# Editing a nanobody against a Massilia arenosa PEGA domain protein

The starting design is a nanobody (VHH) modelled on a PEGA domain-containing protein from Massilia arenosa.

Target: MSKGSGNAVAKSASKPVAKTGRVSLAVLPWGSVTVDGASKGVTPPLKTLNLAPGRHEIKITNPAYAPYTATVTVDEGKTVTVARNFAAPN

Starting design: QVQLVESGGGLVQPGGSLRLSCAASRSISVFDVLGWYRQAPGKERESVASHFSDGSTYYADSVKGRFTISRDNAKNTVYLQMNSLKPEDTAVYYCTTYSYRIGRASWGQGTQVTVSS

A model of the two together, with the target as the first chain:
């Protein structure tokens, strides 16, 4: 490896991957997922999100129930779970 | 917008069966969620069954093993087969569709199911 060269000499055709952590979604019966105001789709089938490290606002909506919002801190290489059972008795 | 019209409700004795139909005015294959909800007098609306774009389903615990959601894309119709009906299943049943690209649900006007001797 070249000395001091931090370079673009990545092995093979790889490109730098932005550092991320993961959010795992556990939502019943289902939810539309918005992260920091951007729609990500519906869980299911969406199961996980890969997000930059830092604070993120996760909003989960289902038209039969009140919206759910969670703020999570995402750490590089780690997973945090966002869970919501809209159908639970209470 | 899509128009949804439910049918197949009625009065049935406990232990009986009904099949609800929900006719959509356009293709149902484009929606992320197809579902049935119900509301009994004095209670909040609750999810009964949902059918997702990957083919998986959800059922409320109170109806598992008795109710089956299905779809016929060629007929733009969603079904709810309700078996072993109980008085607790008495409610207005609503068909719904949801598209996350649109960000809202469409609802039918509902069909009454009454389970009573």
């Amino acid at each position: 490896m070249s000395k001091g060269s931090g370079n673009a000499v990545a092995k093979s055709a790889s490109k730098p991957v932005a550092k991320t952590g993961r959010v795992s979604l556990a939502v019943l019966p289902w939810g539309s997922v918005t992260v920091d105001g951007a729609s990500k789709g519906v869980t299911p089938p969406l199961k996980t999100l890969n997000l930059a490290p830092g604070r993120h606002e996760i909003k989960i909506t289902n038209p039969a129930y009140a919206p759910y919002t969670a703020t999570v801190t995402v750490d590089e290489g780690k997973t945090v779970t966002v869970a919501r059972n809209f159908a639970a008795p209470n | 917008q899509v128009q949804l019209v439910e049918s197949g409700g009625g009065l049935v004795q406990p232990g009986g069966s009904l099949r609800l139909s929900c006719a959509a005015s356009r293709s149902i294959s484009v929606f992320d969620v197809l579902g049935w909800y119900r509301q009994a007098p004095g209670k909040e609306r609750e999810s009964v069954a949902s059918h997702f774009s990957d083919g998986s389903t959800y059922y409320a615990d109170s109806v598992k093993g008795r109710f089956t959601i299905s779809r016929d894309n060629a007929k733009n119709t969603v079904y709810l087969q309700m078996n072993s009906l109980k008085p607790e299943d008495t409610a207005v049943y609503y068909c719904t569709t949801y598209s996350y690209r649109i960000g809202r649900a469409s609802w039918g006007q509902g069909t009454q199911v009454t389970v009573s001797s």

Numbering runs sequentially along each chain, without an antibody scheme. All structures here are computed, so every effect on binding is a prediction rather than a measurement.

The nanobody sits mostly on target loops. Its V33, F52 and Y98 gather around target W30, while its D32, Y98 and Y100 meet target V42. In CDR2, D54 rests on target P45 and Y58 covers target L28 and P29. Framework residues Y37, S47 and W107, with A105 of CDR3, reach the target's N62 to Y65 loop.

Every edit is in the nanobody, and each design is compared with its parent, the best design so far.

## 1. Y to G at position 100

The predicted affinity of the Y to G variant at position 100 comes out ahead of the parent's. This CDR3 tyrosine lies against target G41 and V42, whereas glycine only grazes V42. Glycine may give the loop useful freedom, but the contacts don't explain the gain. This design becomes the parent.

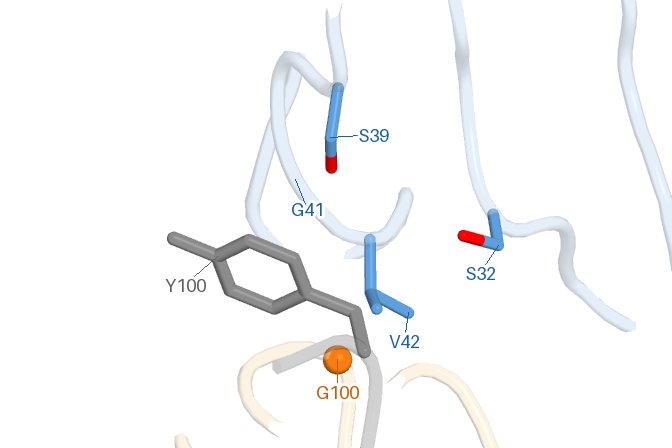
Y to G at position 100 near target S32, S39, G41 and V42, with the old side chain gray, the new one orange and target residues blue. Dashes in these pictures mark polar contacts in a single prediction; the discussion ignores those that don't recur across predictions.

## 2. D to K at position 54

Put simply, D to K at position 54 is predicted to make the nanobody stick less tightly. Both residues rest on target P45 from CDR2. With that contact intact, the cost may come from swapping a short acid for a long, positive side chain. The parent stays.

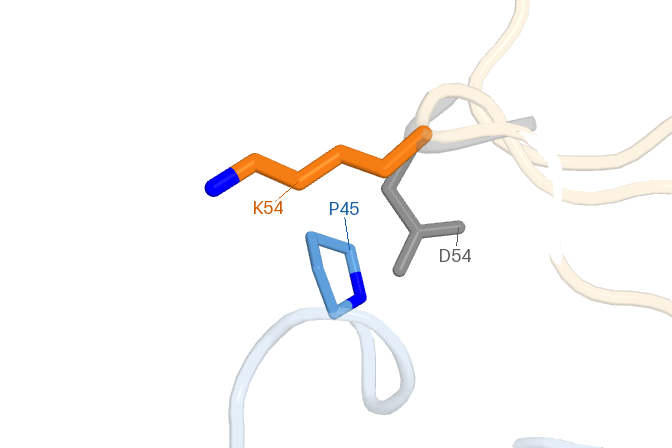
D to K at position 54, beside target P45.

## 3. D to M at position 54

D to M at position 54 makes predicted binding weaker. Methionine also keeps the contact with target P45, and a greasy chain might seem a natural partner for proline. Since lysine loses too, I infer that aspartate's shortness or negative charge matters. D54 stays.

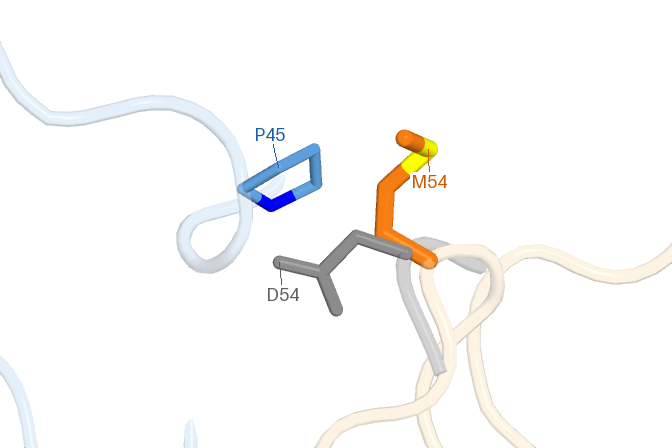
D to M at position 54, beside target P45.

## 4. V to I at position 33

What V to I at position 33 does to modelled binding is weaken it. In CDR1, valine sits against target W30, and isoleucine reaches V42 as well. The extra methyl group may crowd a spot that valine already fills. The edit is dropped.

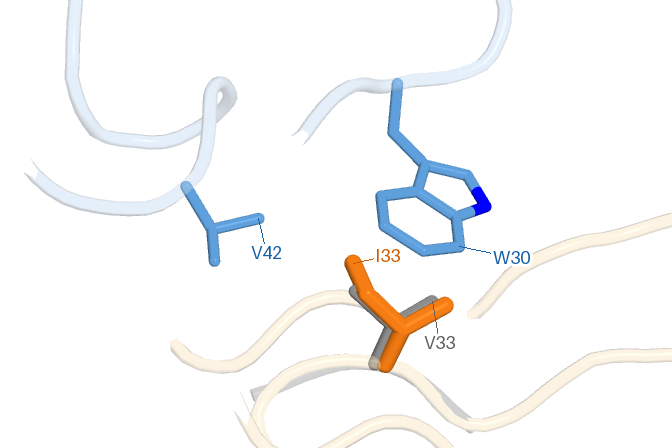
V to I at position 33, with target W30 and V42.

## 5. S to D at position 99 and G to R at position 100

With S to D at position 99 and G to R at position 100, predicted affinity comes out about even with the parent's. Neither residue at 99 makes a lasting target contact. Arginine leans on target V42, which glycine only brushes, but the pair brings no net benefit and is not kept.

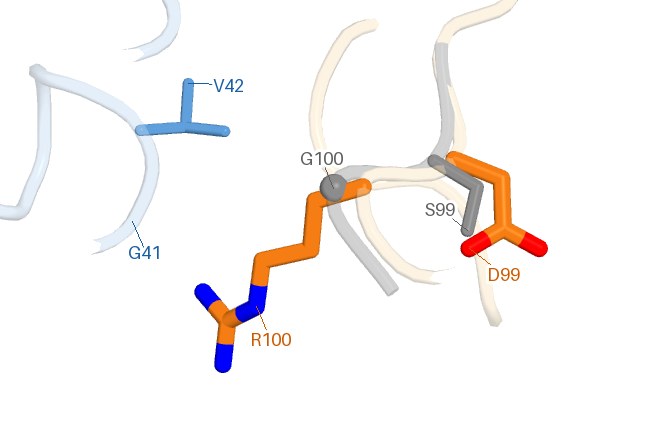
S to D at position 99 and G to R at position 100, with target G41 and V42.

## 6. G to T at position 100

G to T at position 100 should, by the prediction, leave the nanobody sticking about as tightly as before. Threonine settles against target G41 in place of glycine's light touch on V42. This suggests that glycine's flexibility is not essential here. The parent is unchanged.

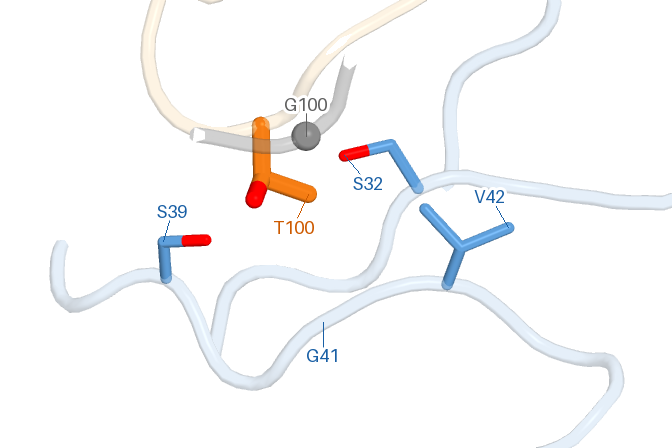
G to T at position 100, near target S32, S39, G41 and V42.

## 7. Y to L at position 58

Y to L at position 58 makes predicted binding much weaker. The CDR2 tyrosine covers target L28 and P29, while the leucine design cannot be placed reliably on the target. Aromatic rings stack well on proline, so I suspect leucine's hydrophobicity cannot replace that flat face. Y58 stays.

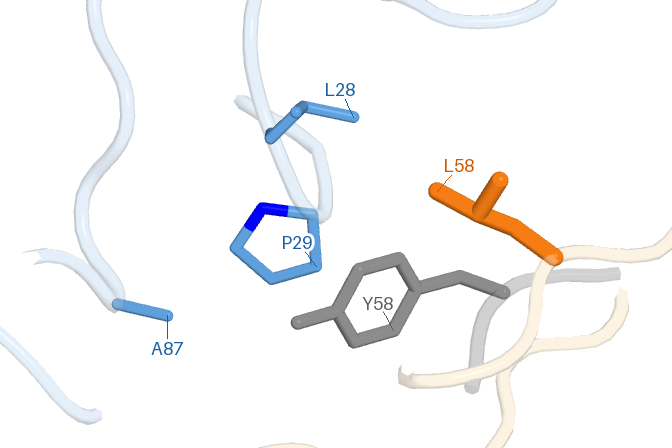
Y to L at position 58, with target L28, P29 and A87.

## 8. G to S at position 103

The computed effect of G to S at position 103 is to strengthen binding. Neither residue holds a steady contact with the target, so the interface offers no direct explanation. Serine restricts the backbone more than glycine and may steady CDR3. This design becomes the parent, carrying G100 and S103.

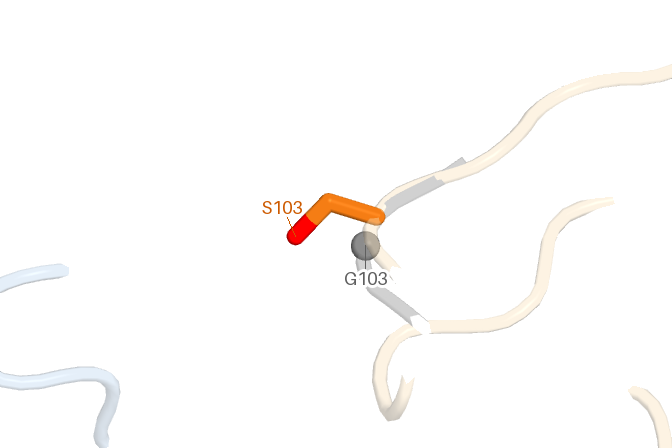
G to S at position 103, with no target residue close enough to draw.

## 9. S to T at position 50 and G to A at position 100

With S to T at position 50 and G to A at position 100, predicted affinity falls far behind the parent's. In CDR2, threonine skims target W30 just as serine does. Alanine adds faint contacts with target S39 and G41 to the one with V42, and nanobody W107 picks up target P63. None of this explains the drop, and neither edit can be blamed alone. Both are discarded.

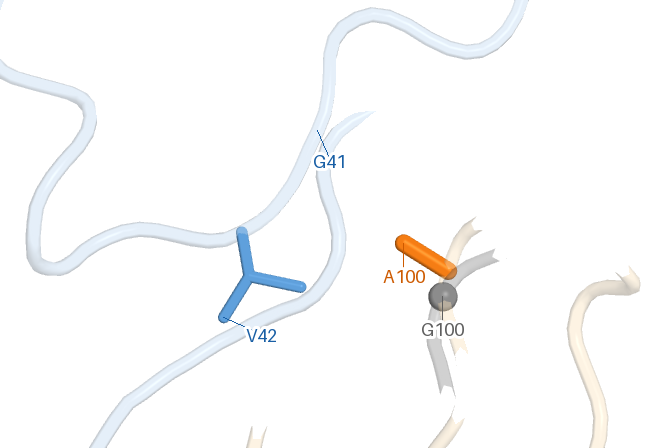
G to A at position 100, with target G41 and V42.

## 10. Y to D at position 58

Put simply, Y to D at position 58 is expected to make the nanobody stick far less tightly. Aspartate keeps target P29 but gives up L28. Nanobody S47 also loses target P29, and W107 loses target A64. A small, charged group is probably poor cover for this nonpolar patch. The parent stays.

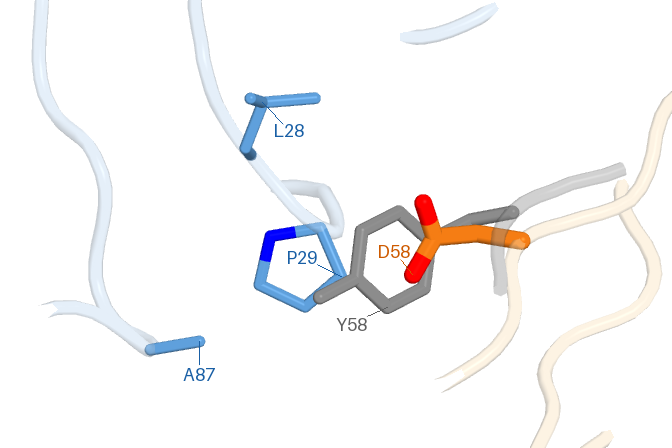
Y to D at position 58, with target L28, P29 and A87.

## 11. Y to V at position 98

Y to V at position 98 makes modelled binding much weaker. In the parent, this CDR3 tyrosine lies against target W30, S32, V42 and P63 and hydrogen bonds to S32. The valine design has no dependable placement, plausibly because valine has neither the reach nor the hydroxyl. Y98 stays.

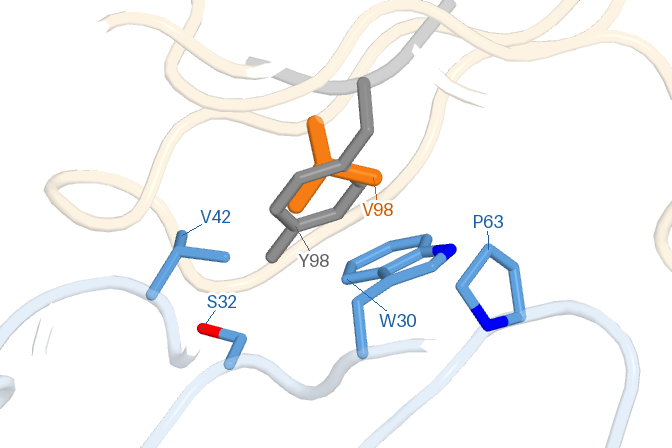
Y to V at position 98, with target W30, S32, V42 and P63.

## 12. D to G at position 32

What D to G at position 32 does to predicted binding is weaken it sharply. The CDR1 aspartate rests on target V42, while glycine holds no steady contact, and nanobody S47 slips off target P29. Removing the side chain may loosen the loop as well as cost a contact. The edit is dropped.

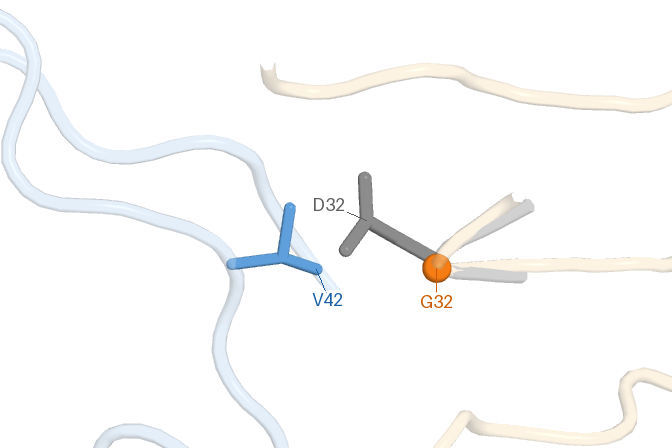
D to G at position 32, beside target V42.

## 13. F to S at position 52

The predicted affinity of the F to S variant at position 52 comes out roughly level with the parent's. This CDR2 phenylalanine touches target W30 and P44, and serine keeps only P44. Nanobody S47 loses target P29, but S56 gains target P44, which may partly compensate. The ring appears dispensable, though the parent keeps it.

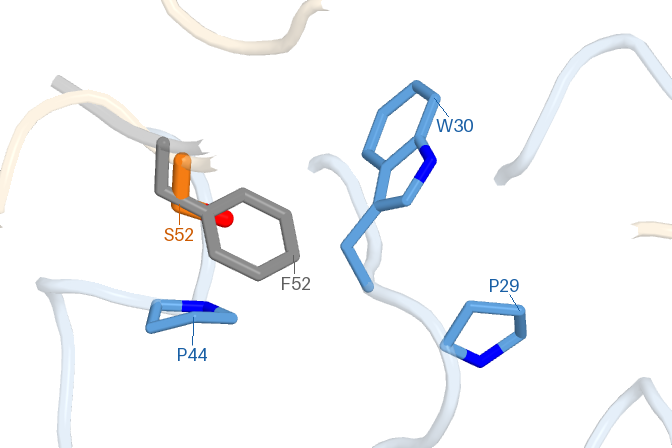
F to S at position 52, with target P29, W30 and P44.

## 14. V to W at position 33 and Y to W at position 58

Together, V to W at position 33 and Y to W at position 58 are predicted to make the nanobody stick far less tightly. The parent's V33 meets target W30 and its Y58 meets target L28 and P29, but the new design has no trustworthy placement. Crowding at 33 would fit the isoleucine result, although this pair cannot separate the edits. The parent stays.

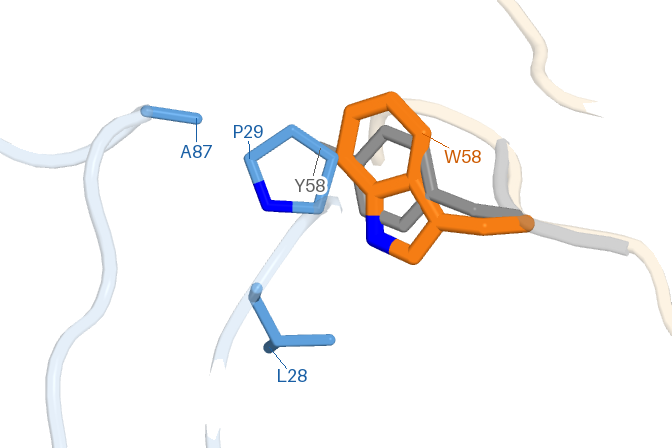
Y to W at position 58 with target L28, P29 and A87, the variant laid onto the parent's pose.

## 15. D to E at position 32

D to E at position 32 makes computed binding weaker. Glutamate preserves both the charge and the contact with target V42, adding just one methylene. Taken with the glycine result, this suggests that the site suits aspartate's particular length. D32 stays.

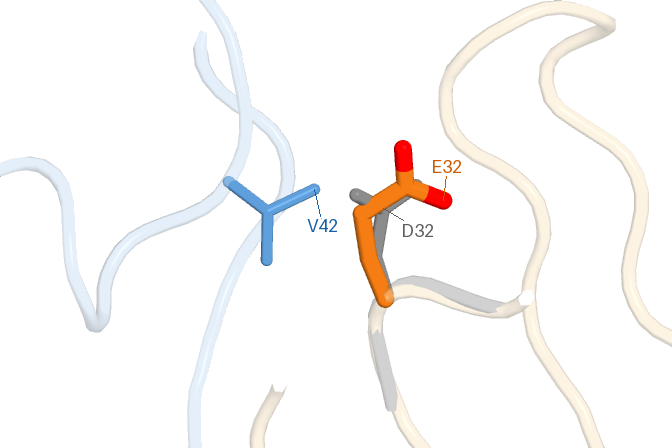
D to E at position 32, beside target V42.

## 16. Y to S at position 98

The modelled effect of Y to S at position 98 is to weaken binding greatly. As with valine, no reliable placement emerges. Serine has a hydroxyl, but is presumably too short to bond with target S32 or span W30, V42 and P63 as tyrosine does. The edit is dropped.

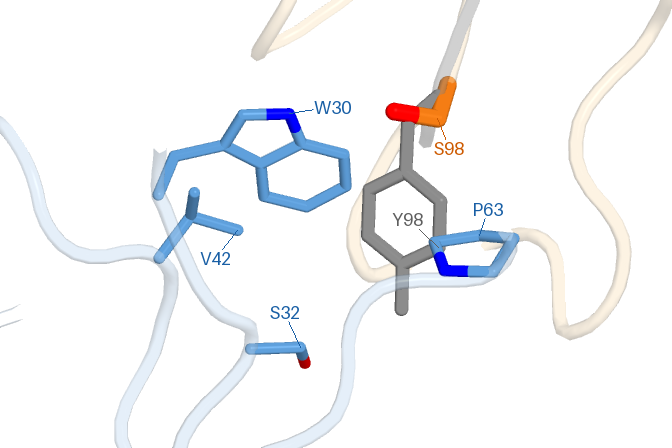
Y to S at position 98 with target W30, S32, V42 and P63, the variant laid onto the parent's pose.

## 17. Y to W at position 58 and S to D at position 99

With Y to W at position 58 and S to D at position 99, predicted affinity comes out ahead of the parent's. Tryptophan keeps target P29 and trades L28 for A87. Nanobody S47 leaves target P29 but gains another hydrogen bond to target Y65, while position 99 still has no lasting contact. The broader ring plausibly suits this patch, but neither edit is tested alone, so the credit belongs to the pair. The result also points toward W33 as the trouble in design 14. Both edits join the parent.

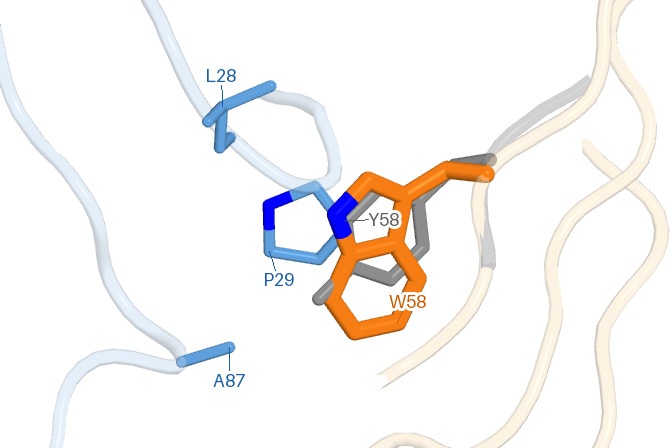
Y to W at position 58, with target L28, P29 and A87.

## 18. S to N at position 53

S to N at position 53 is predicted to make the nanobody stick less tightly. Both residues only brush target P45, so the contacts don't account for the loss. The larger amide may sit less comfortably in CDR2. S53 stays.

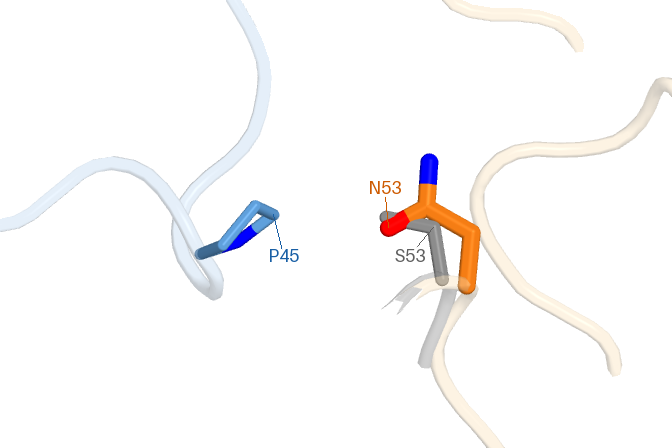
S to N at position 53, beside target P45.

## 19. G to F at position 100 and I to R at position 102

G to F at position 100 with I to R at position 102 makes predicted binding about the same. Phenylalanine spreads over target S39, G41 and V42, while neither residue at 102 engages the target steadily. Nanobody Y98 loses its hydrogen bond to target S32, which may offset the added packing. Neither edit is kept.

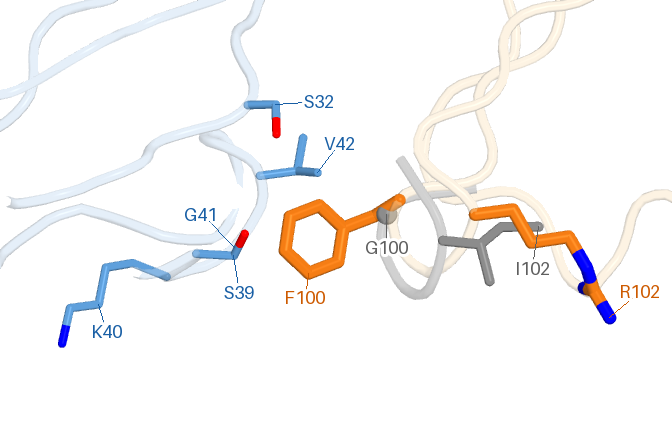
G to F at position 100 and I to R at position 102, with target S32, S39, K40, G41 and V42.

## What this target wants from a binder

The best overall is design 17, with Y to W at position 58, S to D at position 99, Y to G at position 100 and G to S at position 103. It is predicted to bind far better than the start, with a confidently modelled interface.

Final design: QVQLVESGGGLVQPGGSLRLSCAASRSISVFDVLGWYRQAPGKERESVASHFSDGSTWYADSVKGRFTISRDNAKNTVYLQMNSLKPEDTAVYYCTTYDGRISRASWGQGTQVTVSS

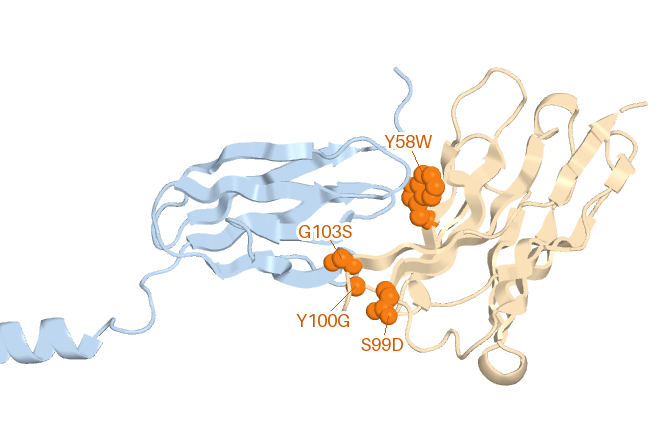
The whole final complex, with the target pale blue, the nanobody pale orange and side chains that differ from the start as orange spheres.

The predictions favor two aromatic anchors on the nanobody. One is tyrosine at 98, spanning target W30, V42 and P63 and hydrogen bonding to target S32. The other is a ring at 58 over target P29, with tryptophan doing best when paired with D99. Nanobody Y37, S47, A105 and W107 hold the target's N62 to Y65 loop, though no edit tests them.

Around those anchors, the predictions favor compact nanobody residues: aspartate at 32 against target V42, valine at 33 against target W30, and serine at 53 and aspartate at 54 beside target P45. Serine is preferred to glycine at 103, despite making no steady contact. Position 52 tolerates losing its ring, and at 100 glycine improves on tyrosine, with threonine doing about as well.

They argue against nonaromatic residues at 58 or 98, glycine at 32, longer side chains at 32, 33, 53 or 54, and T50 combined with A100. Extra contact at 33 or 100 brings no predicted gain by itself.